Scientist: What is the starting design, and how does it sit?
The target is a cupin domain-containing protein from Solirubrobacterales, possibly just one domain: MHQPLSRSVVGPHDGEIITDRPGRTVRILVSGDEAITMTWSRFVEGEHGPDLHVHHEHTDAFYVVRGTMTYIFGTDDARRELTAGAGTVLVAPPDVPHSFWNAGPDEVVFLNIHTPDTNFAHYLRTRRDQIDWDGFDQFPPPPTGNRPGSDAIVVAPGAGEPGPDPATLVRYVGEDLVVTEEPDRLTISIPSSPGPDVVYLLNA
The binder is an antibody Fv, numbered sequentially along each chain: VH: QVQLQQSGAELMKPGASVKISCKATGYRFTLAAIAWVKQRPGHGLEWIGEIKPRTGKTNYNEKFKGKATFTADTSSNTAYMQLSSLTSEDSAVYYCARGFGNIPRFKYWGQGTTLTVSS VL: DIQMTQTTSSLSASLGDRVTISCRASQDISLYLNWYQQKPDGTVKLLIYYASVLHSGVPSRFSGSGSGTDYSLTISNLEQEDIATYFCQQDFEPPVTFGGGTKLEIK

Backbone model:
Amino acid sequence: MHQPLSRSVVGPHDGEIITDRPGRTVRILVSGDEAITMTWSRFVEGEHGPDLHVHHEHTDAFYVVRGTMTYIFGTDDARRELTAGAGTVLVAPPDVPHSFWNAGPDEVVFLNIHTPDTNFAHYLRTRRDQIDWDGFDQFPPPPTGNRPGSDAIVVAPGAGEPGPDPATLVRYVGEDLVVTEEPDRLTISIPSSPGPDVVYLLNA
Amino acid sequence: QVQLQQSGAELMKPGASVKISCKATGYRFTLAAIAWVKQRPGHGLEWIGEIKPRTGKTNYNEKFKGKATFTADTSSNTAYMQLSSLTSEDSAVYYCARGFGNIPRFKYWGQGTTLTVSS
Amino acid sequence: DIQMTQTTSSLSASLGDRVTISCRASQDISLYLNWYQQKPDGTVKLLIYYASVLHSGVPSRFSGSGSGTDYSLTISNLEQEDIATYFCQQDFEPPVTFGGGTKLEIK
């Protein structure tokens, strides 16, 4: 209960290296917290995340920092494909199928936020270290689309509600995740958990 | 380790009310919904509903609206279910359960609380 | 509401047997099907979720299968501690509903 929170102010050069090769960089920005894991990733043209999958426990959220990413959400008749440019917020709640890749031509940089933590940092470390481990909350999608009443949320660049300050834009509000943006920072809040917000420095 | 500890057995008269508790330890209480489940002797399990502790938001099975009322106290990490206007039909074992986050897929269960309603 | 049916209410088998318990949903539930074990003392544990995913700490002699409306729990190499009642449950849509249970006894 009284474990220190690993939430902090982070920038584009911080974090623990998981992968660092010419086409792909993945770093853990926030870990050691039961409410959140956050990573920073850079993909060149042709790089992709996992095949179409679902999570049963955690919400999988994305912020595109620069470039453009292609996403698939849903299966069969519920399937949609979209492109997400810089400033897009994307949220896949549990049991929403999704996949993503960089169709190019430019590299994409994006943040990935998991809430709650479902051992994502451990999963990434075991992959890096070539340790066989199969406890991460990731599964093949169901034959049908999304669970009824559960859809992906996509917030276009610049979209959201005004915050308490004129410079603040409330980009996403959910039970387990709030994303707010100012010109120089993105703030990630976990309403279900006490402790400081995570701040990502957009222009550092 | 995650544990859900329920209050003890209750013997009640028709027309009374009872409040059953479910104390959560081993995780952050506000990260997951607490569900309540009824089991009558010789019958299956019935989902009564759930409460999300952070917000106090509830979702009741229509069958139990007006019978059951859920509350949660985040300062004591305890969920409560109150059953009102008791009849013999309310005699059952009642479980609290915790899902995968807010998904009603019950990873952890309390030990059960036996309620007997007799005149 | 989605009805879950376990047509076999009780079942007797010998130690070491392979046992299959069936569960049928009144509509396609797209793998959103869980299995629980209730011991005679009332203790309830999750065995299988998402039709076939074995919950952490559950012995590998338990397995789940099925799709659409028809699902099964299989216990291979039956052991004494497997004396219990087994319930299926859908989490596809509220209200979540359970099967009537299958009580397993050892001969």

Colleague: It sits mostly on target loops. Heavy-chain CDR-H1 and CDR-H2 meet target D33, E34, E175 and P191 to S193, while CDR-H3 reaches target H56, E57 and P94. The light chain lies against target H56, D95 and the proline-rich stretch from F139 to P148. All structures and effects here come from computational prediction and assessment of the interface, not from measurement.

Scientist: What does light-chain D91→N do in the first round?

Colleague: It ranks far worse. This CDR-L3 aspartate forms a salt bridge and a backbone hydrogen bond with target R147. The variant cannot be placed reliably, but since asparagine keeps the size and drops the charge, the charge probably matters.

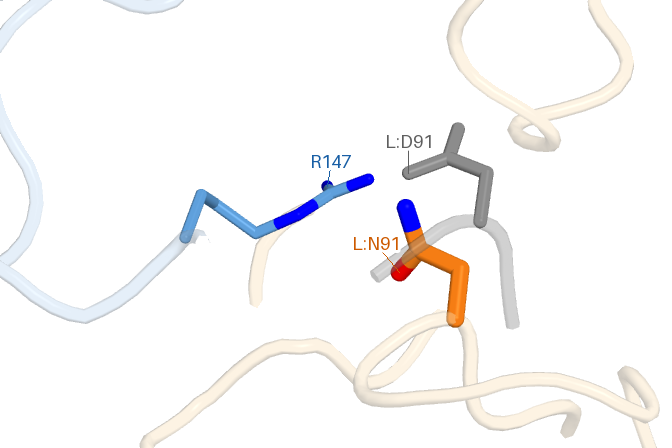
Light-chain D91→N beside target R147, with the old side chain gray, the new one orange and target residues blue. Each close-up shows one of several predicted models, with close polar atoms joined by dashes; the text follows the consensus of the predictions, so the two can differ.

Scientist: And light-chain Y32→R?

Colleague: Predicted affinity is lower. The CDR-L1 tyrosine rests against target D95, P142 and R147. No dependable pose emerges with arginine, whose charge may be unwelcome so near target R147.

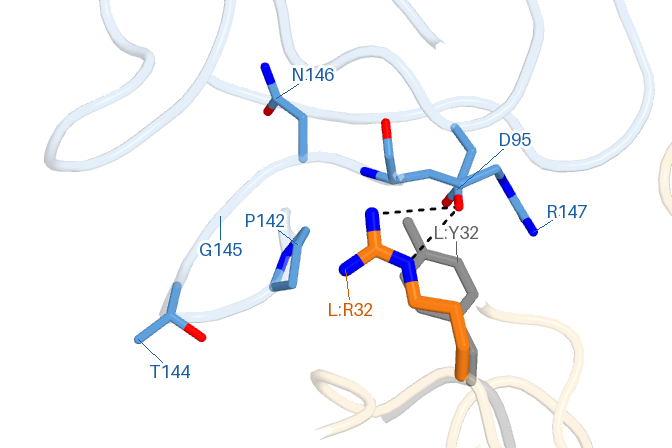
Light-chain Y32→R with target D95, P142 and R147.

Scientist: How about light-chain Y50→G?

Colleague: That is predicted to be very damaging. In CDR-L2, the tyrosine touches target H56 and P142 and hydrogen-bonds to the target P140 backbone. The variant's placement is uncertain, but glycine plausibly leaves that surface unsupported.

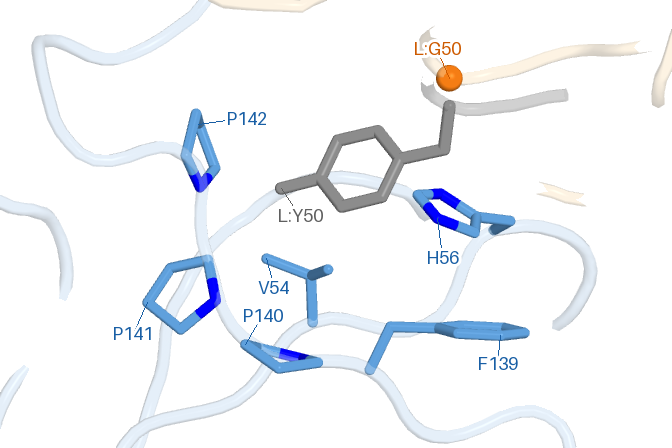
Light-chain Y50→G with target H56, P140 and P142.

Scientist: What about heavy-chain K57→A/G101→K with light-chain Y32→F/F92→L?

Colleague: Together they are predicted to be tolerated, ranking about level, so the starting design stays. Heavy-chain A57 gives up a faint touch on target E175. In CDR-H3, where glycine only grazes target E57, heavy-chain K101 reaches target P116, the T115 backbone and, through a salt bridge, D176. Light-chain F32 keeps target D95 and R147 but loses P142, and light-chain L92 still meets target P148. Gains and losses may cancel.

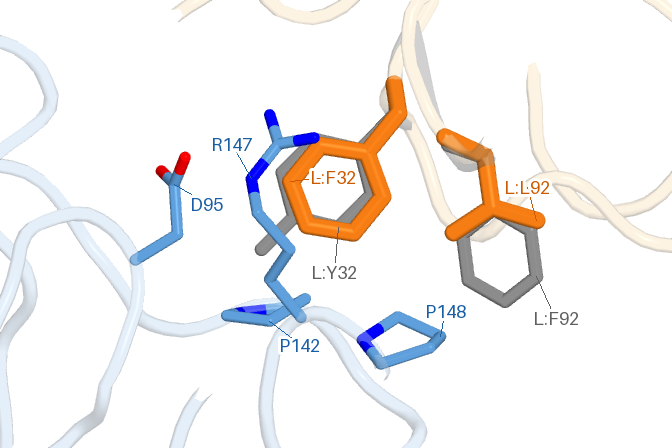
Light-chain Y32→F/F92→L with target D95, P142, R147 and P148.

Scientist: How does heavy-chain G101→Y fare?

Colleague: It ranks worse, although the ring adds contact with target E57 and P116. The contacts don't explain the drop; losing glycine's flexibility could contribute.

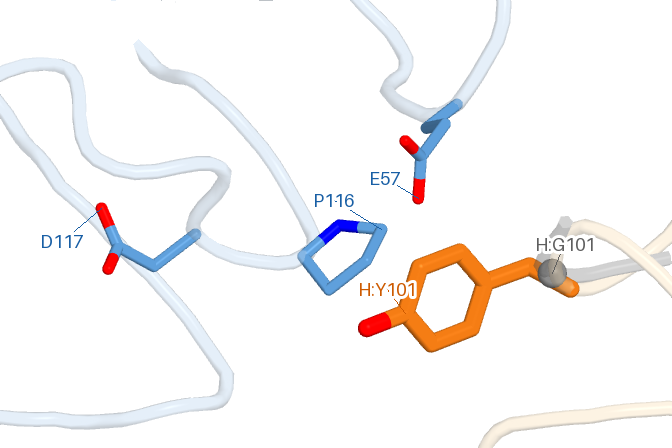
Heavy-chain G101→Y with target E57 and P116.

Scientist: And heavy-chain K57→I?

Colleague: It is computed to be favorable and becomes the running best. The CDR-H2 lysine only brushes target E175, and isoleucine makes no lasting contact, so the benefit looks indirect. Heavy-chain L31 gains target A35, and heavy-chain R54 hydrogen-bonds to the target P191 backbone. A few contacts fade, including light-chain Y50's hydrogen bond to target P140, which therefore seems dispensable.

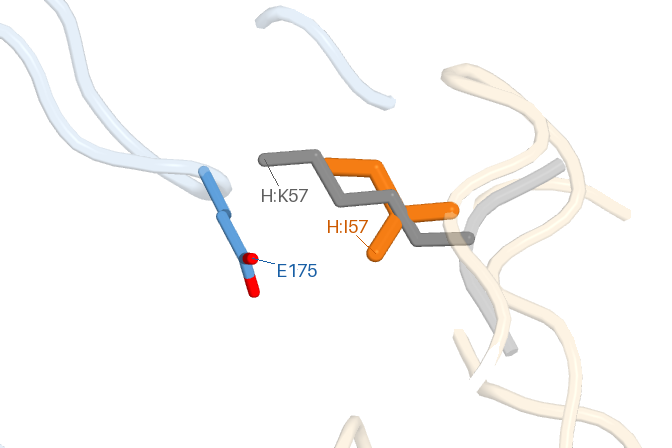
Heavy-chain K57→I near target E175.

Scientist: What happens with heavy-chain R28→N/R54→T/R98→K and light-chain Y50→T?

Colleague: That variant is less likely to bind, by the model. Heavy-chain N28 loses arginine's salt bridges to target D33 and E34, and heavy-chain K98 scarcely reaches its predecessor's partner, target E57. Heavy-chain T54 keeps target S192 but loses P191, while light-chain T50 adds a hydrogen bond to target H56. Weaker charge pairing is a plausible cause, though no substitution is isolated.

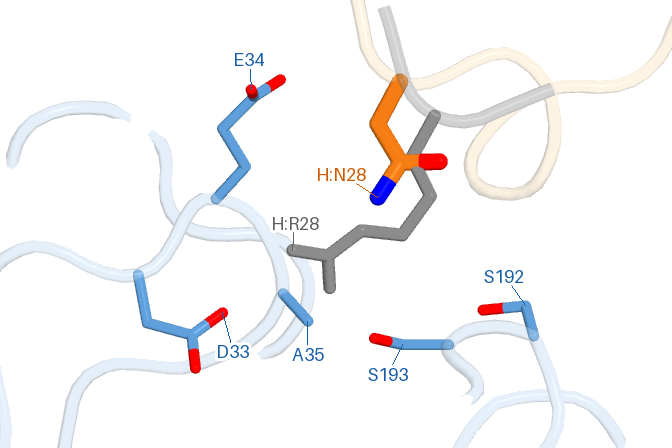
Heavy-chain R28→N with target D33, E34 and S193.

Scientist: What about heavy-chain N102→R?

Colleague: Predicted affinity is higher, and it joins heavy-chain I57 in the running best. At this CDR-H3 position, asparagine hydrogen-bonds to target E175. Arginine forms salt bridges with target E175 and D176, so a long, positive side chain appears to suit this acidic pair.

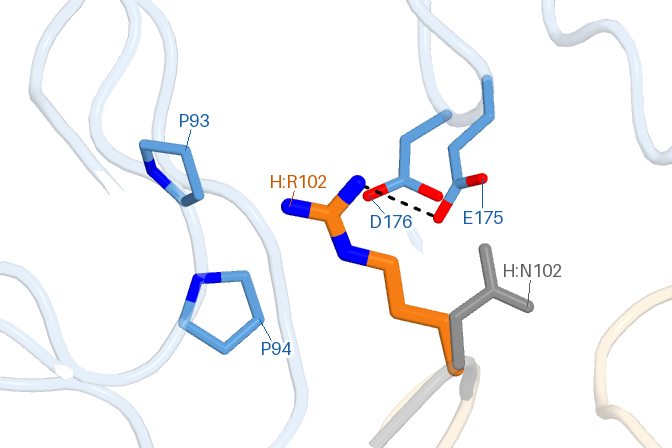
Heavy-chain N102→R with target E175 and D176.

Scientist: And heavy-chain L31→F/F100→I with light-chain Y32→L/Y50→E?

Colleague: The set is computed to be strongly unfavorable. Beforehand, heavy-chain L31 touches target E34 and A35, heavy-chain F100 touches target E57, and the light-chain tyrosines cover target H56, D95, P142 and R147. Reshaping so much surface may spoil the fit, but without a trustworthy pose the cause stays open.

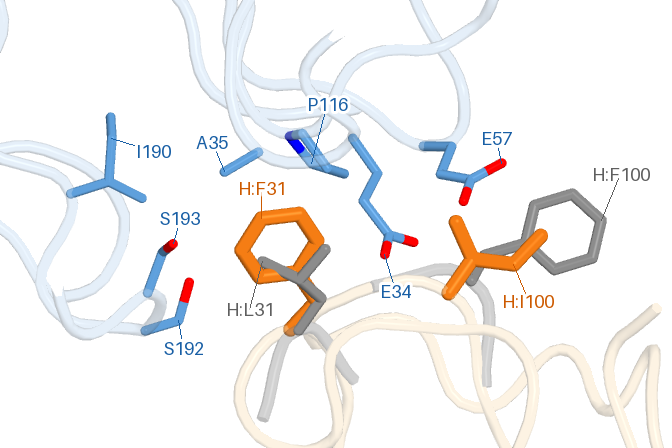
Heavy-chain L31→F/F100→I, laid onto the earlier design's pose, with target E34, A35 and E57.

Scientist: What does heavy-chain K107→N do?

Colleague: It ranks far worse. The CDR-H3 lysine forms a salt bridge with target E57, whereas the shorter, neutral asparagine has no steady partner. Heavy-chain R102 also loses target E175, suggesting that the lysine helps position the whole loop.

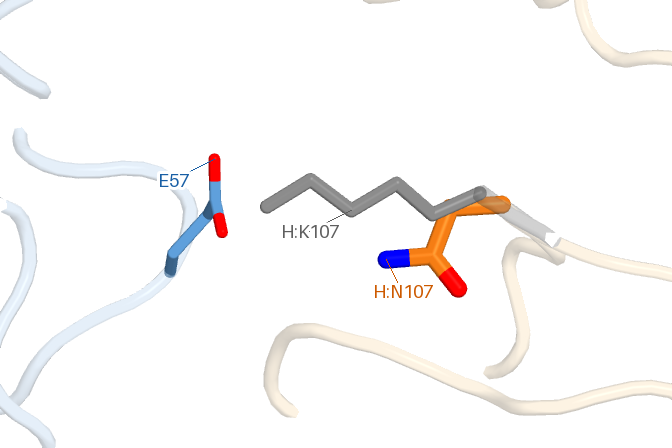
Heavy-chain K107→N beside target E57.

Scientist: How about heavy-chain L31→A/R102→N/R105→K with light-chain Y32→F?

Colleague: The ranking is essentially unchanged, and the running best stands. Heavy-chain A31 loses target E34 and A35, and heavy-chain N102 trades salt bridges for a hydrogen bond to target E175. Heavy-chain K105 leans on target H56 instead of bonding to its backbone, and light-chain F32 adds target P142. Elsewhere, heavy-chain R28 loses polar contacts while heavy-chain F100 gains target H56. The gains may offset the losses.

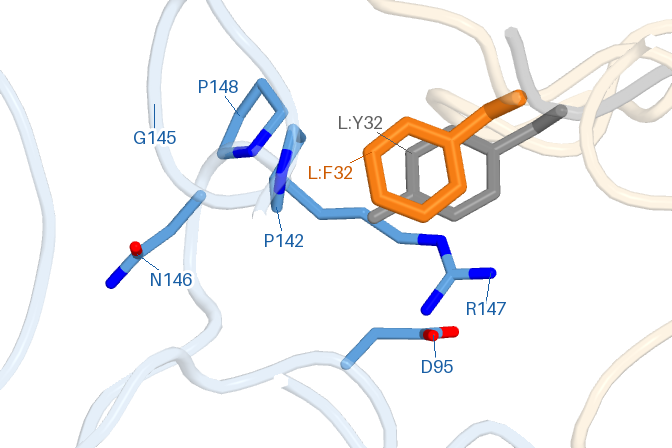
Light-chain Y32→F with target D95, P142 and R147.

Scientist: And heavy-chain G101→K by itself?

Colleague: By the model, it is much less likely to bind. Unlike glycine, lysine hydrogen-bonds to target T115 and S192 and touches P116. However, heavy-chain R102 loses target E175 while gaining P94, and heavy-chain L31 loses target A35. The lysine may displace its neighbors, though the contacts hardly account for so large a drop.

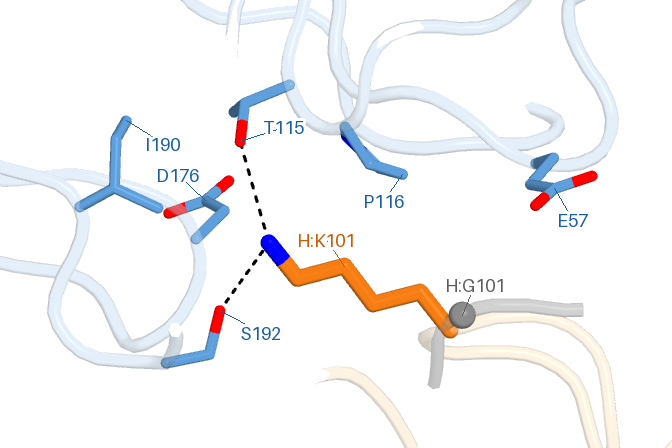
Heavy-chain G101→K with target T115, P116 and S192.

Scientist: What about heavy-chain R54→Y/G101→K with light-chain Y32→G/F92→L?

Colleague: This combination is predicted to be advantageous, and all of it enters the running best. Heavy-chain Y54 keeps target S192 but gives up P191 and P194, while heavy-chain K101 again meets target T115 and P116. Light-chain G32 leaves target D95 and nearly loses R147. Light-chain L92 keeps target P148 and adds contact with R147, including a backbone hydrogen bond. Heavy-chain R105 gains a salt bridge with target D95, perhaps using room the light-chain tyrosine vacates. No substitution earns the credit alone, and the lysine's effect evidently depends on its company.

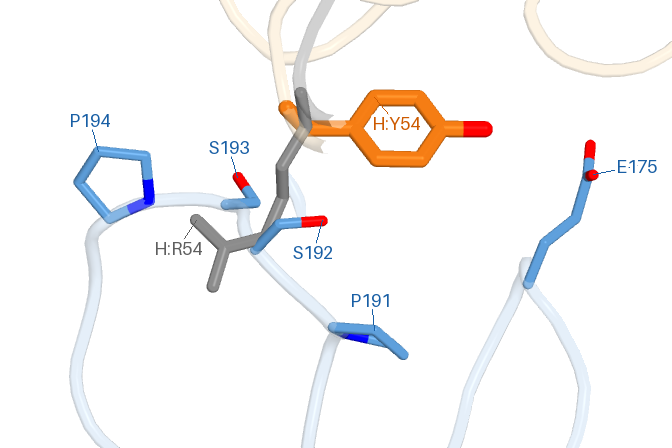
Heavy-chain R54→Y with target P191, S192 and P194.

Scientist: And heavy-chain Y27→F/Y54→R/R102→S with light-chain S30→K?

Colleague: Predicted affinity is far lower. In the running best, heavy-chain Y27 skims target E34, heavy-chain Y54 touches target S192, and light-chain S30 touches target P148. Heavy-chain R102 engages target T59, P94 and D176, a span serine is unlikely to cover. That is only one candidate cause, since the variant's pose is unresolved.

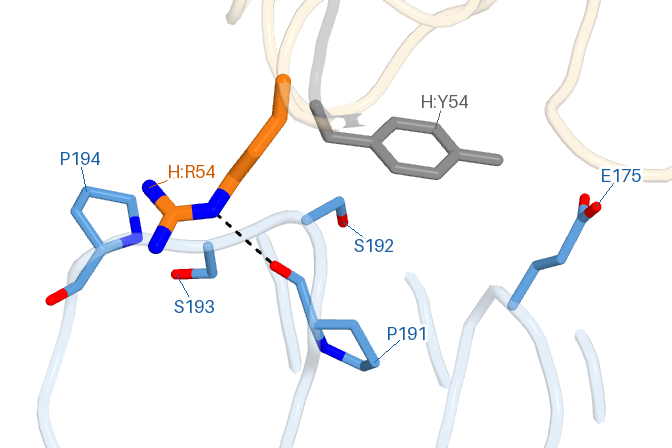
Heavy-chain Y54→R with target P191, S192 and P194.

Scientist: What comes of heavy-chain R28→V/L31→I/I103→Y/R105→P?

Colleague: These are predicted to be severely damaging together. They remove the arginines paired with target D33 and D95, and reshape the side chains against target E34, A35 and R147. Proline may also distort CDR-H3, but no credible pose is available to show it.

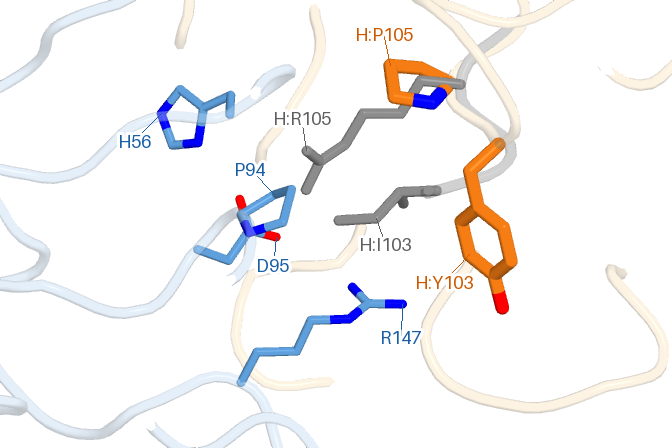
Heavy-chain I103→Y/R105→P, laid onto the earlier design's pose, with target H56, D95 and R147.

Scientist: Which design is best overall?

Colleague: The one carrying heavy-chain R54→Y/K57→I/G101→K/N102→R and light-chain Y32→G/F92→L. It ranks far better than the start, with a confidently predicted interface.
Its sequences are: VH: QVQLQQSGAELMKPGASVKISCKATGYRFTLAAIAWVKQRPGHGLEWIGEIKPYTGITNYNEKFKGKATFTADTSSNTAYMQLSSLTSEDSAVYYCARGFKRIPRFKYWGQGTTLTVSS VL: DIQMTQTTSSLSASLGDRVTISCRASQDISLGLNWYQQKPDGTVKLLIYYASVLHSGVPSRFSGSGSGTDYSLTISNLEQEDIATYFCQQDLEPPVTFGGGTKLEIK

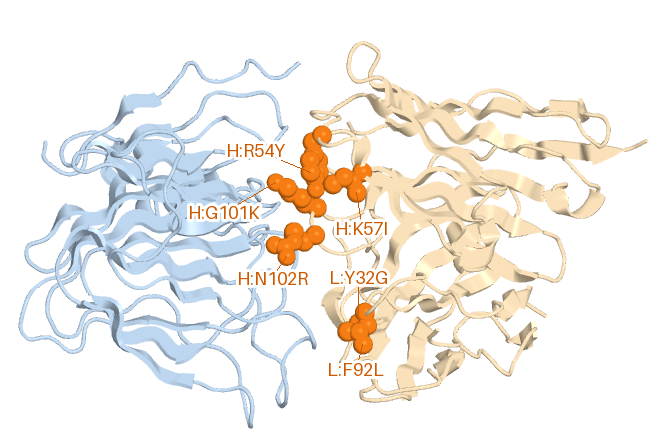
The final complex, with the target pale blue, the binder pale orange and side chains that differ from the start as orange spheres.

Scientist: So what does this target want from a binder?

Colleague: The predictions favor matched charges. Single substitutions support an acid at light-chain 91 for target R147, lysine at heavy-chain 107 for target E57, and arginine at heavy-chain 102 near target E175 and D176. Heavy-chain R28, K52, R98 and R105 also pair with target acids, though none is tested alone.

They also favor a substantial side chain such as light-chain Y50 against target H56, and isoleucine over lysine at heavy-chain 57. Heavy-chain F100 and I103 and light-chain L92 supply nonpolar contact around target H56, R147 and P148.

They disfavor neutralizing light-chain D91 or heavy-chain K107, glycine at light-chain 50, arginine at light-chain 32, and enlarging heavy-chain G101 by itself. Lysine there is favored only together with heavy-chain Y54 and light-chain G32 and L92, so those are best kept as a set.